Designing a minibinder for a Roseobacteraceae cupin protein

The target is an (S)-ureidoglycine aminohydrolase cupin domain-containing protein from Roseobacteraceae, or possibly one domain of it.

Target sequence: MTAAAGQGAFCPQTDIPNPETPMSLLVPLDPSPDFAPKEATAAPERLLEGAPSFKTWELDTALAEAAKWGKIRTGIWEATAGKTISIKGETFEFCHILSGRCEISEDGGETHVFGAGDSFVMKPGFTGSRNTLETVKKIFVIAS

Starting binder: GLLEALQEMLAKLEAQGDQVDSDFIRYLIRKVREANAESYAKVKERFRLFMAAYEARGGQPADPADYFFQ

Predicted complex (target, then binder):
């Protein structure tokens, strides 16, 4: 249901989703999303320790494909305990840890421990590893 | 040798526009060049695992969405 001020992105709610309805330009992030995540496990060639599994809830994938600055992805991610190789390539990633604990190690550099309330950036060119010590939930923003 | 195989694979992946897999092969090339016997053996095993996954996809480029969150 829309039709209030700011008509652009909303239409009045009907009982059936209408794919031609304009999307809202303000999209709240729910840290406990109510839709199904994309599930994955570690790629074998990138696995270092354990058997971590991943869940990803992407916010507004249509925006990710349409952004004029490149592809911007946002959402919630969870990982269970385990260690993987982390290669960012040309990707920028901002992370804010909502819960859990992990170590991020840069090749040739330092290891940092992050837990609830911590934020960090992995710049393009980052290579190293992520060791999830307690199941991590994070907010991410990825530009590629 | 291993380095030559990695370089050949990188060229193929770059020609396909497969940025995710190219980044991984560049990482392996760097690890081989940091060279000791243990590093070489680990890279060889990672490349074997990579090739198995790549062939399981029919040699198709990696979907970046599958790898952003590894």
């Amino acid at each position: 249901m829309t039709a209030a001020a700011g008509q652009g992105a909303f239409c009045p709610q009907t009982d059936i989703p209408n794919p031609e309805t304009p999307m809202s330009l303000l999209v709240p992030l729910d840290p406990s999303p109510d839709f199904a995540p994309k599930e994955a496990t570690a790629a074998p060639e990138r696995l270092l320790e354990g058997a971590p599994s991943f869940k990803t809830w992407e916010l507004d994938t249509a925006l990710a494909e349409a952004a004029k600055w490149g592809k911007i992805r946002t959402g919630i991610w969870e990982a269970t305990a385990g260690k993987t190789i982390s290669i960012k390539g040309e990707t920028f990633e901002f992370c804010h840890i909502l819960s859990g604990r992990c170590e991020i190690s840069e090749d040739g550099g330092e290891t940092h421990v992050f837990g609830a309330g911590d934020s960090f950036v992995m710049k393009p060119g980052f290579t190293g590893s992520r060791n999830t010590l307690e199941t991590v939930k994070k907010i991410f923003v990825i530009a590629s | 040798g291993l380095l030559e195989a990695l370089q050949e694979m990188l060229a193929k992946l770059e020609a396909q526009g497969d940025q995710v897999d190219s980044d991984f092969i560049r990482y392996l090339i760097r690890k081989v060049r940091e060279a000791n016997a243990e590093s070489y053996a680990k890279v060889k095993e990672r490349f074997r695992l990579f090739m198995a996954a790549y062939e399981a996809r029919g040699g198709q480029p990696a979907d970046p969405a599958d790898y952003f969150f590894q």

All structures and binding effects here are computed predictions, untested by experiment.

1. Problem: Binder Arg46 in helix 3 touches target Ile85 and hydrogen-bonds to the backbone of Glu45 and Leu47. In the binder's tail, Phe68 meets target Arg73, Ile142 and Ser144, and Phe69 meets Thr56, Trp77, Phe140 and Ile142. What do R46H, F68R and F69Y do?

Solution: They are predicted to improve binding, and the variant becomes the working design. His46 keeps target Glu45 and Ile85, while Arg68 lies against target Arg73 despite their like charges. Tyr69 retains most of the old packing and adds a hydrogen bond to target Glu58, a plausible source of the gain, though no mutation is tested alone.

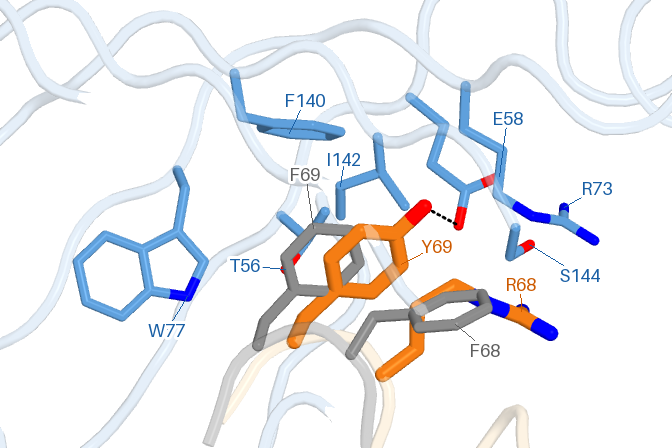
F69Y and F68R near target Glu58, Arg73 and Phe140, with old side chains gray, new ones orange and target residues blue. Throughout, dashed lines are the polar contacts of just the one model drawn; a bond that most other predictions lack is treated as absent in the text.

2. Problem: In binder helix 2, Phe24 rests on target Glu45, Arg46 and Ile87, and Arg30 contacts Asp107 and Thr127. Binder Phe50 in helix 3 touches target Glu45. How do F24A, R30D and F50Y fare?

Solution: Predicted affinity is far lower, and no reliable pose emerges. Alanine may leave a cavity, and aspartate may repel target Asp107.

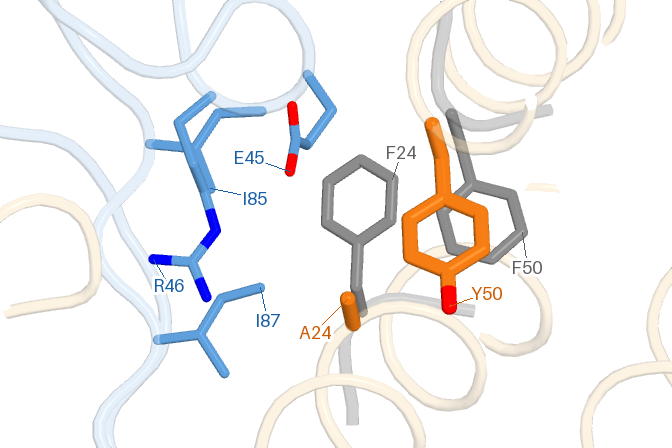
F24A and F50Y beside target Glu45, Arg46 and Ile87.

3. Problem: Binder Leu13 (helix 1), Glu38 (helix 3) and Ala65 (tail) make no lasting target contact. What follows from L13V, E38D and A65E?

Solution: The set is predicted to stabilize the complex and joins the working design. Glu65 forms salt bridges with target Lys38 and Arg73, which probably outweigh the nearby negative charge of Glu58. The other two residues stay off the interface.

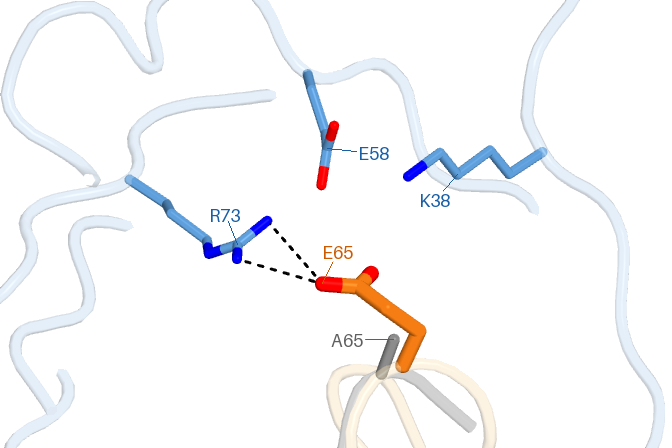
A65E among target Lys38, Glu58 and Arg73.

4. Problem: Binder Phe24 covers target Ile87, Lys31 in helix 2 pairs with target Asp107, and Glu65 bridges target Lys38 and Arg73. What happens with F24R, K31T and E65D?

Solution: This is expected to be a much weaker binder, with no dependable pose. Arginine near target Arg46, a missing positive charge and a shorter acid could each contribute.

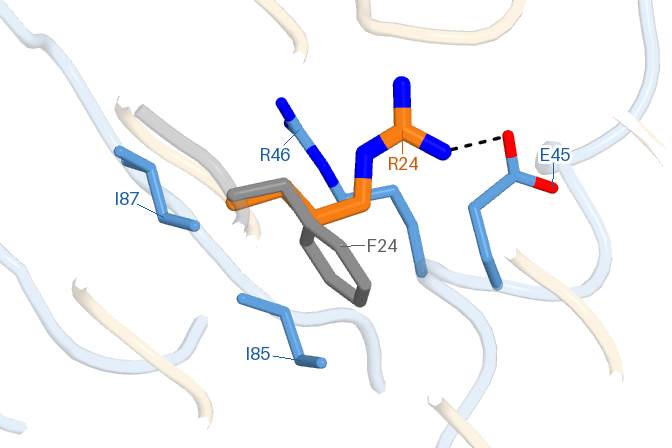
F24R beside target Glu45, Arg46 and Ile87.

5. Problem: Binder Phe24 sits on target Ile87, and Tyr69 on target Phe140 and Ile142. The terminal Gln70 touches target Ala42 and Phe54 and hydrogen-bonds to Thr41, Ala43 and Arg130. What about F24I, Y69N and Q70A?

Solution: They are predicted to impair binding severely. Ile24 only grazes its patch, Asn69 keeps just target Trp77, and Ala70 makes only a backbone bond to target Lys88. The smaller side chains probably leave both sites underfilled.

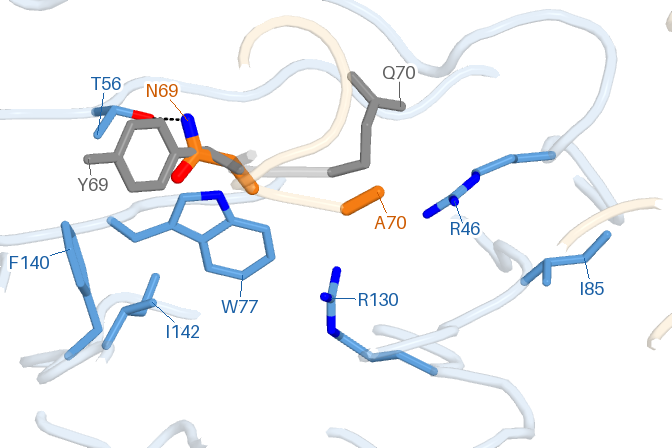
Y69N and Q70A near target Trp77, Arg130 and Phe140.

6. Problem: Binder Tyr27 in helix 2 lies across target Ile85, Ile87 and Thr127. Arg30 hydrogen-bonds to target Thr127, and Arg68 touches target Arg73. What is the effect of Y27F, R30K and R68D?

Solution: Predicted affinity is lower. Phe27 preserves the packing, but Lys30 hardly reaches target Thr127. Asp68 pairs with target Arg73 while binder Glu65 loses that partner, so the new salt bridge may merely replace an old one.

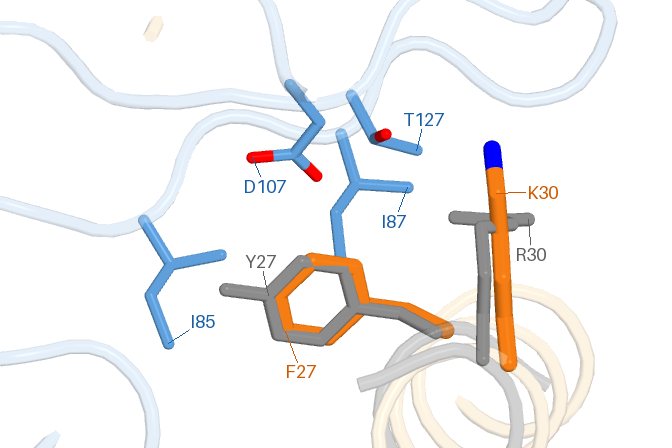
Y27F and R30K near target Ile85, Ile87 and Thr127.

7. Problem: Binder His46 bonds to target Glu45's backbone, Arg68 leans on target Arg73, and Gln70 bonds to target Thr41, Ala43 and Arg130. How do H46F, R68L and Q70D compare?

Solution: The combination is expected to hurt binding. Phe46 gains packing on target Leu48, and Leu68 on target Ile142, but Phe46 loses histidine's hydrogen bond and Asp70 keeps only target Arg130. The added nonpolar contact apparently does not repay these losses.

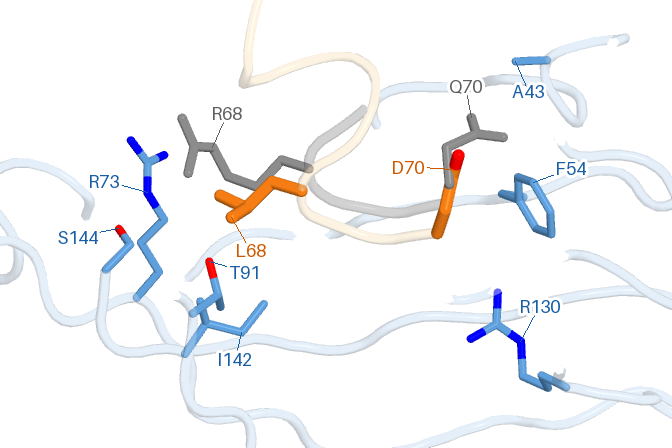
Q70D and R68L near target Ala43, Arg73, Arg130 and Ile142.

8. Problem: Binder Tyr27 covers target Ile85 and Ile87, and Phe50 touches target Glu45. In the tail, Tyr67 meets target Ala43 and Arg46 and hydrogen-bonds to Glu45. What do Y27T, F50E and Y67F bring?

Solution: They are predicted to destabilize the complex greatly. The binder shifts, Thr27 makes little contact, and Phe67 moves to target Thr56 and Arg73. Glu50 pairs with target Arg46 but sits near Glu45, so repulsion may compound the lost packing.

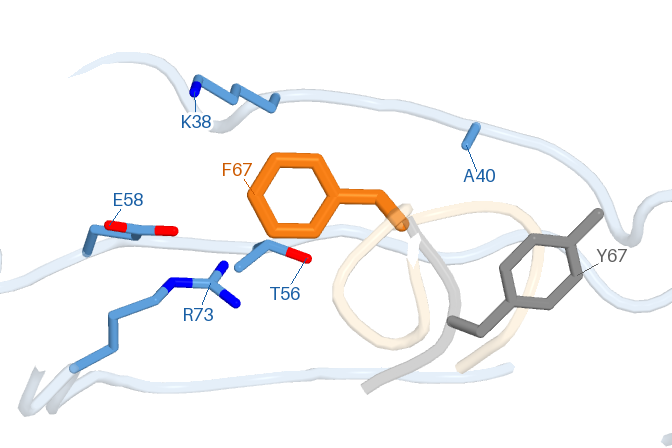
Y67F near target Thr56 and Arg73, with the old binder overlaid on the new pose.

9. Problem: Binder Asp23 in helix 2 brushes target Ile87 and Gly89. Tyr69 lies on target Phe140 and Ile142, and Gln70 bonds to target Thr41 and Ala43. What comes of D23Y, Y69R and Q70K?

Solution: A weaker binder is expected. Tyr23 adds packing and a hydrogen bond to target Glu90, but Arg69 touches only target Ala40, and Lys70 loses both of those bonds. Vacating the aromatic site probably costs more than Tyr23 gains.

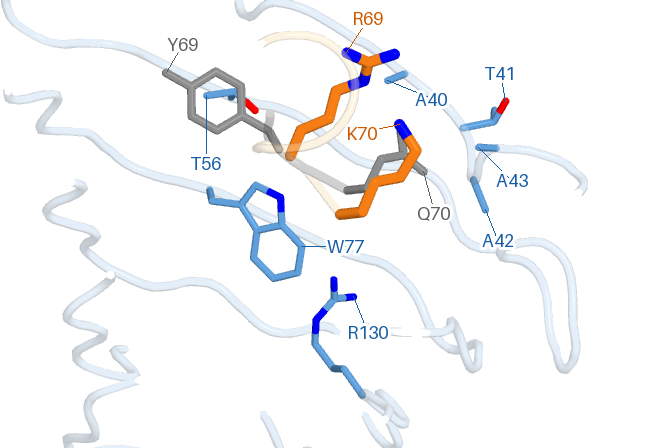
Q70K and Y69R near target Ala40, Ala42, Ala43 and Arg130.

10. Problem: Binder Phe24 contacts target Glu45, Arg46 and Ile87, Leu49 in helix 3 contacts target Pro44 and Glu45, and Arg68 contacts target Arg73. How does the design respond to F24V, L49W and R68P?

Solution: Predicted affinity falls sharply, and the binder's placement becomes uncertain. Valine may be too small, tryptophan too bulky or proline too restrictive for the tail.

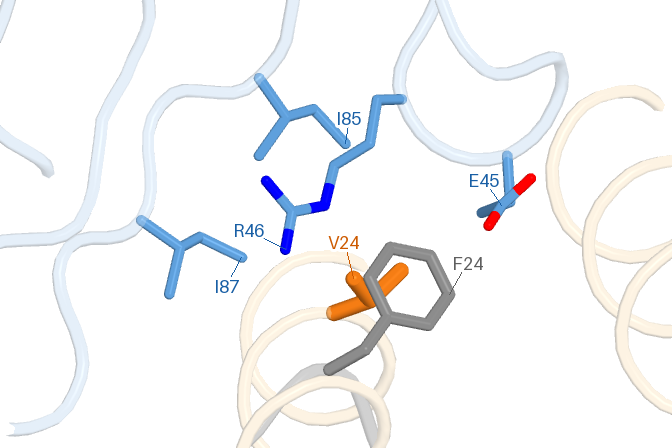
F24V beside target Glu45, Arg46 and Ile87.

11. Problem: Binder Asp23 skims target Gly89, loop residue Asn36 has no stable partner, and Tyr67 bonds to target Glu45. What do D23Y, N36D and Y67N do?

Solution: Predicted affinity is about unchanged, and the working design stands. In a shifted pose, Tyr23 bonds to target Glu90, Asp36 stays clear and Asn67 makes only faint contacts. Gains and losses may cancel.

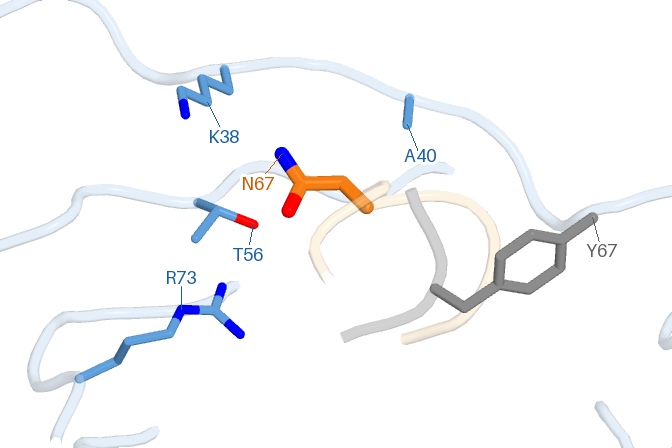
Y67N near target Lys38, Thr56 and Arg73, with the old binder overlaid on the new pose.

12. Problem: Binder Arg30 and Lys31 hold target Thr127 and Asp107, respectively, and Leu49 rests on target Pro44 and Glu45. What happens with R30S, K31D and L49F?

Solution: They are predicted to impair binding. The pose moves, and Phe49 keeps leucine's partners, but Ser30 and Asp31 disengage. Losing the long, basic side chains is the likely cause.

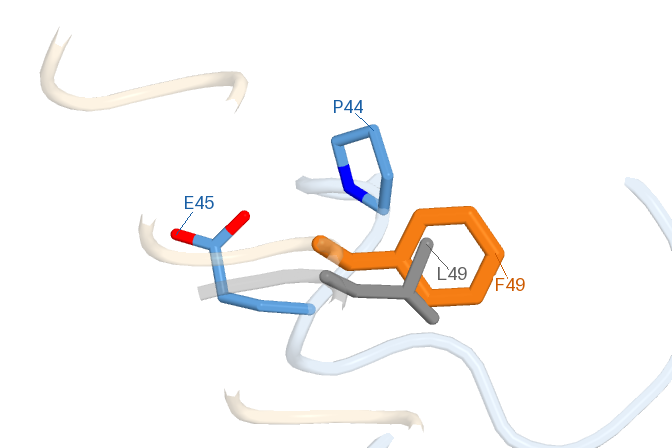
L49F beside target Pro44 and Glu45.

13. Problem: Binder Arg68 touches target Arg73, Tyr69 spans target Thr56, Glu58, Phe140 and Ile142, and Gln70 meets target Ala42 and Phe54. How do R68Q, Y69Q and Q70D fare?

Solution: The mutations are predicted to destabilize the complex. Gln68 hydrogen-bonds to target Arg73, but Gln69 touches only target Trp77, and Asp70 has no firm contact. Relieving the like-charge pairing seems unable to offset a loosened tail.

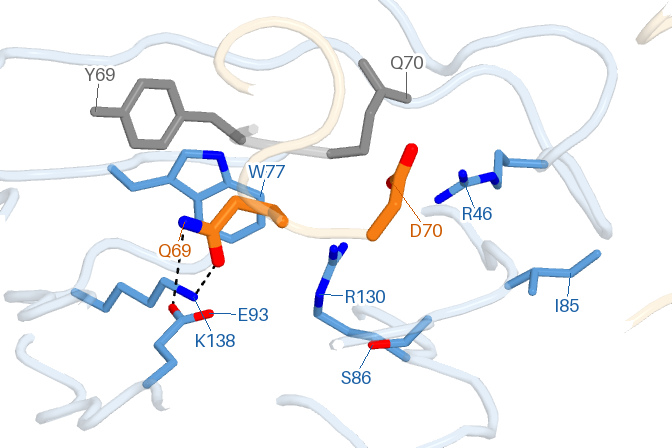
Q70D and Y69Q near target Arg46, Trp77 and Arg130.

14. Problem: Binder Phe24, Tyr27 and His46 together cover target Ile85 and Ile87. What follows from F24Q, Y27E and H46R?

Solution: A far weaker binder is expected. The pose changes, Gln24 hydrogen-bonds to target Glu45 and Arg46, and Glu27 approaches the like-charged target Asp107. Binder Arg46 keeps only target Ile85. Polar groups appear to be poor substitutes for the two rings.

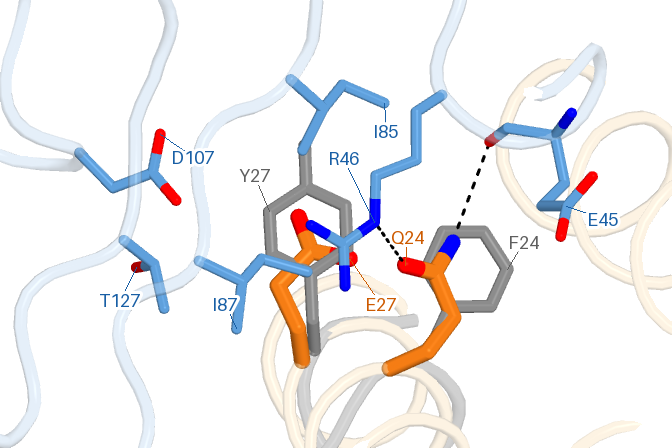
Y27E and F24Q near target Glu45, Arg46, Ile87 and Asp107.

15. Problem: Binder Phe24 lies against target Arg46 and Ile87, Ala53 in helix 3 grazes target Glu45, and Glu65 pairs with target Lys38 and Arg73. What about F24R, A53F and E65L?

Solution: They are expected to hurt binding badly, leaving no trustworthy pose. As in step 4, arginine may suit the ring's site poorly, and leucine cannot form salt bridges.

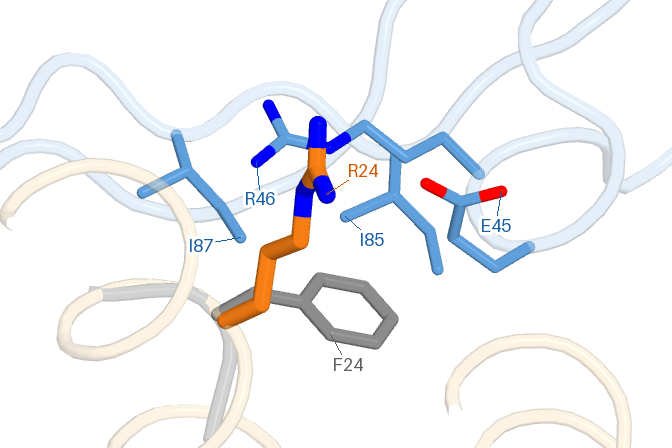
F24R near target Glu45, Arg46 and Ile87, with the variant overlaid on the earlier pose.

16. Problem: Binder Phe24 and Tyr27 share target Ile87, while Glu65 bridges target Lys38 and Arg73. What is the effect of F24D, Y27R and E65L?

Solution: Predicted affinity is much lower. Asp24 pairs with target Arg46, Arg27 pairs with target Asp107, and Leu65 touches target Arg73 and Ile142. However, the binder shifts and loses its Arg30, Lys31 and Glu65 bonds, suggesting that the new charge pairs cannot replace the original fit.

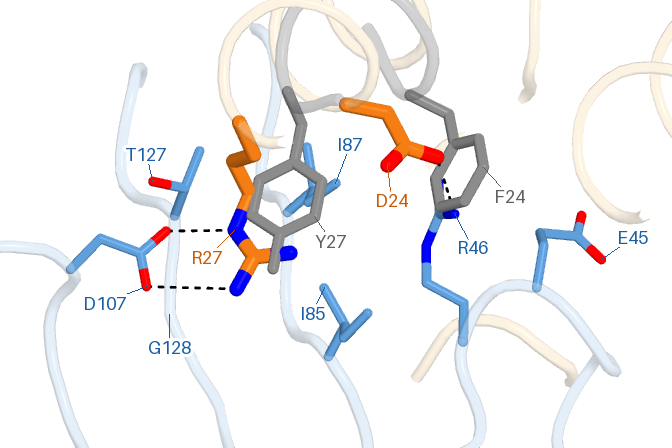
Y27R and F24D near target Arg46, Ile87 and Asp107.

17. Problem: Binder His46 touches target Glu45 and Ile85, Leu49 meets target Pro44 and Glu45, and Tyr67 bonds to target Glu45. How do H46K, L49A and Y67N compare?

Solution: They are predicted to impair binding. In an altered pose, Lys46 leaves target Ile85 and bonds to Leu47's backbone, Ala49 loses target Pro44, and Asn67 bonds to target Thr56. Since Y67N also appears in neutral step 11, thinner helix 3 packing or the absence of Tyr23 may be responsible.

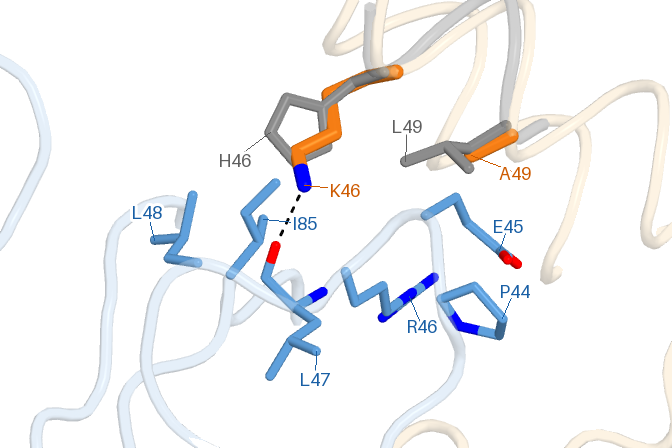
H46K and L49A near target Pro44, Glu45, Leu47 and Ile85.

The best design combines steps 1 and 3, and its predicted affinity is far higher than the starting binder's.

Final binder: GLLEALQEMLAKVEAQGDQVDSDFIRYLIRKVREANADSYAKVKEHFRLFMAAYEARGGQPADPEDYRYQ

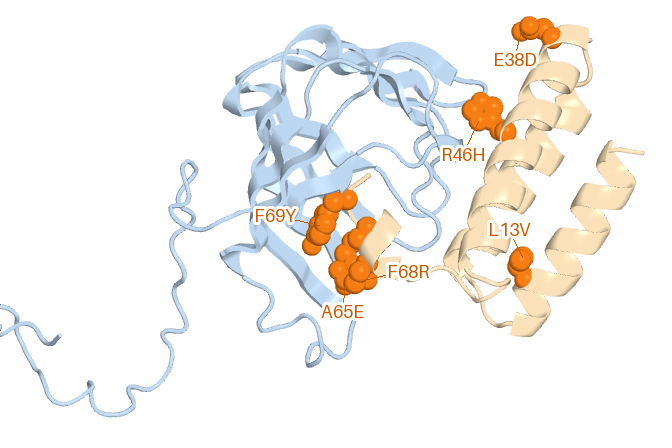
The final complex, with the target pale blue, the binder pale orange and side chains that differ from the start as orange spheres.

What does this target want from a binder? Because mutations came in groups, each preference is an inference. The predictions favor aromatic rings at binder positions 24 and 27, over target Ile85 and Ile87. Every variant lacking Phe24 is predicted to bind far more weakly. Around these rings, they favor long, basic residues at binder 30 and 31 for target Thr127 and Asp107, and His46, Leu49 and Phe50 along target Glu45.

In the binder's tail, the predictions favor Glu65 between target Lys38 and Arg73, Tyr69 on target Phe140 and Ile142 with its hydroxyl available to Glu58, and Gln70 bonding to the target backbone. Tyr67 seems more replaceable, and the contacts do not explain why Arg68 is tolerated. The predictions argue against trading the key rings for small or polar side chains, placing acids near target Asp107, or adding salt bridges at the expense of existing contacts.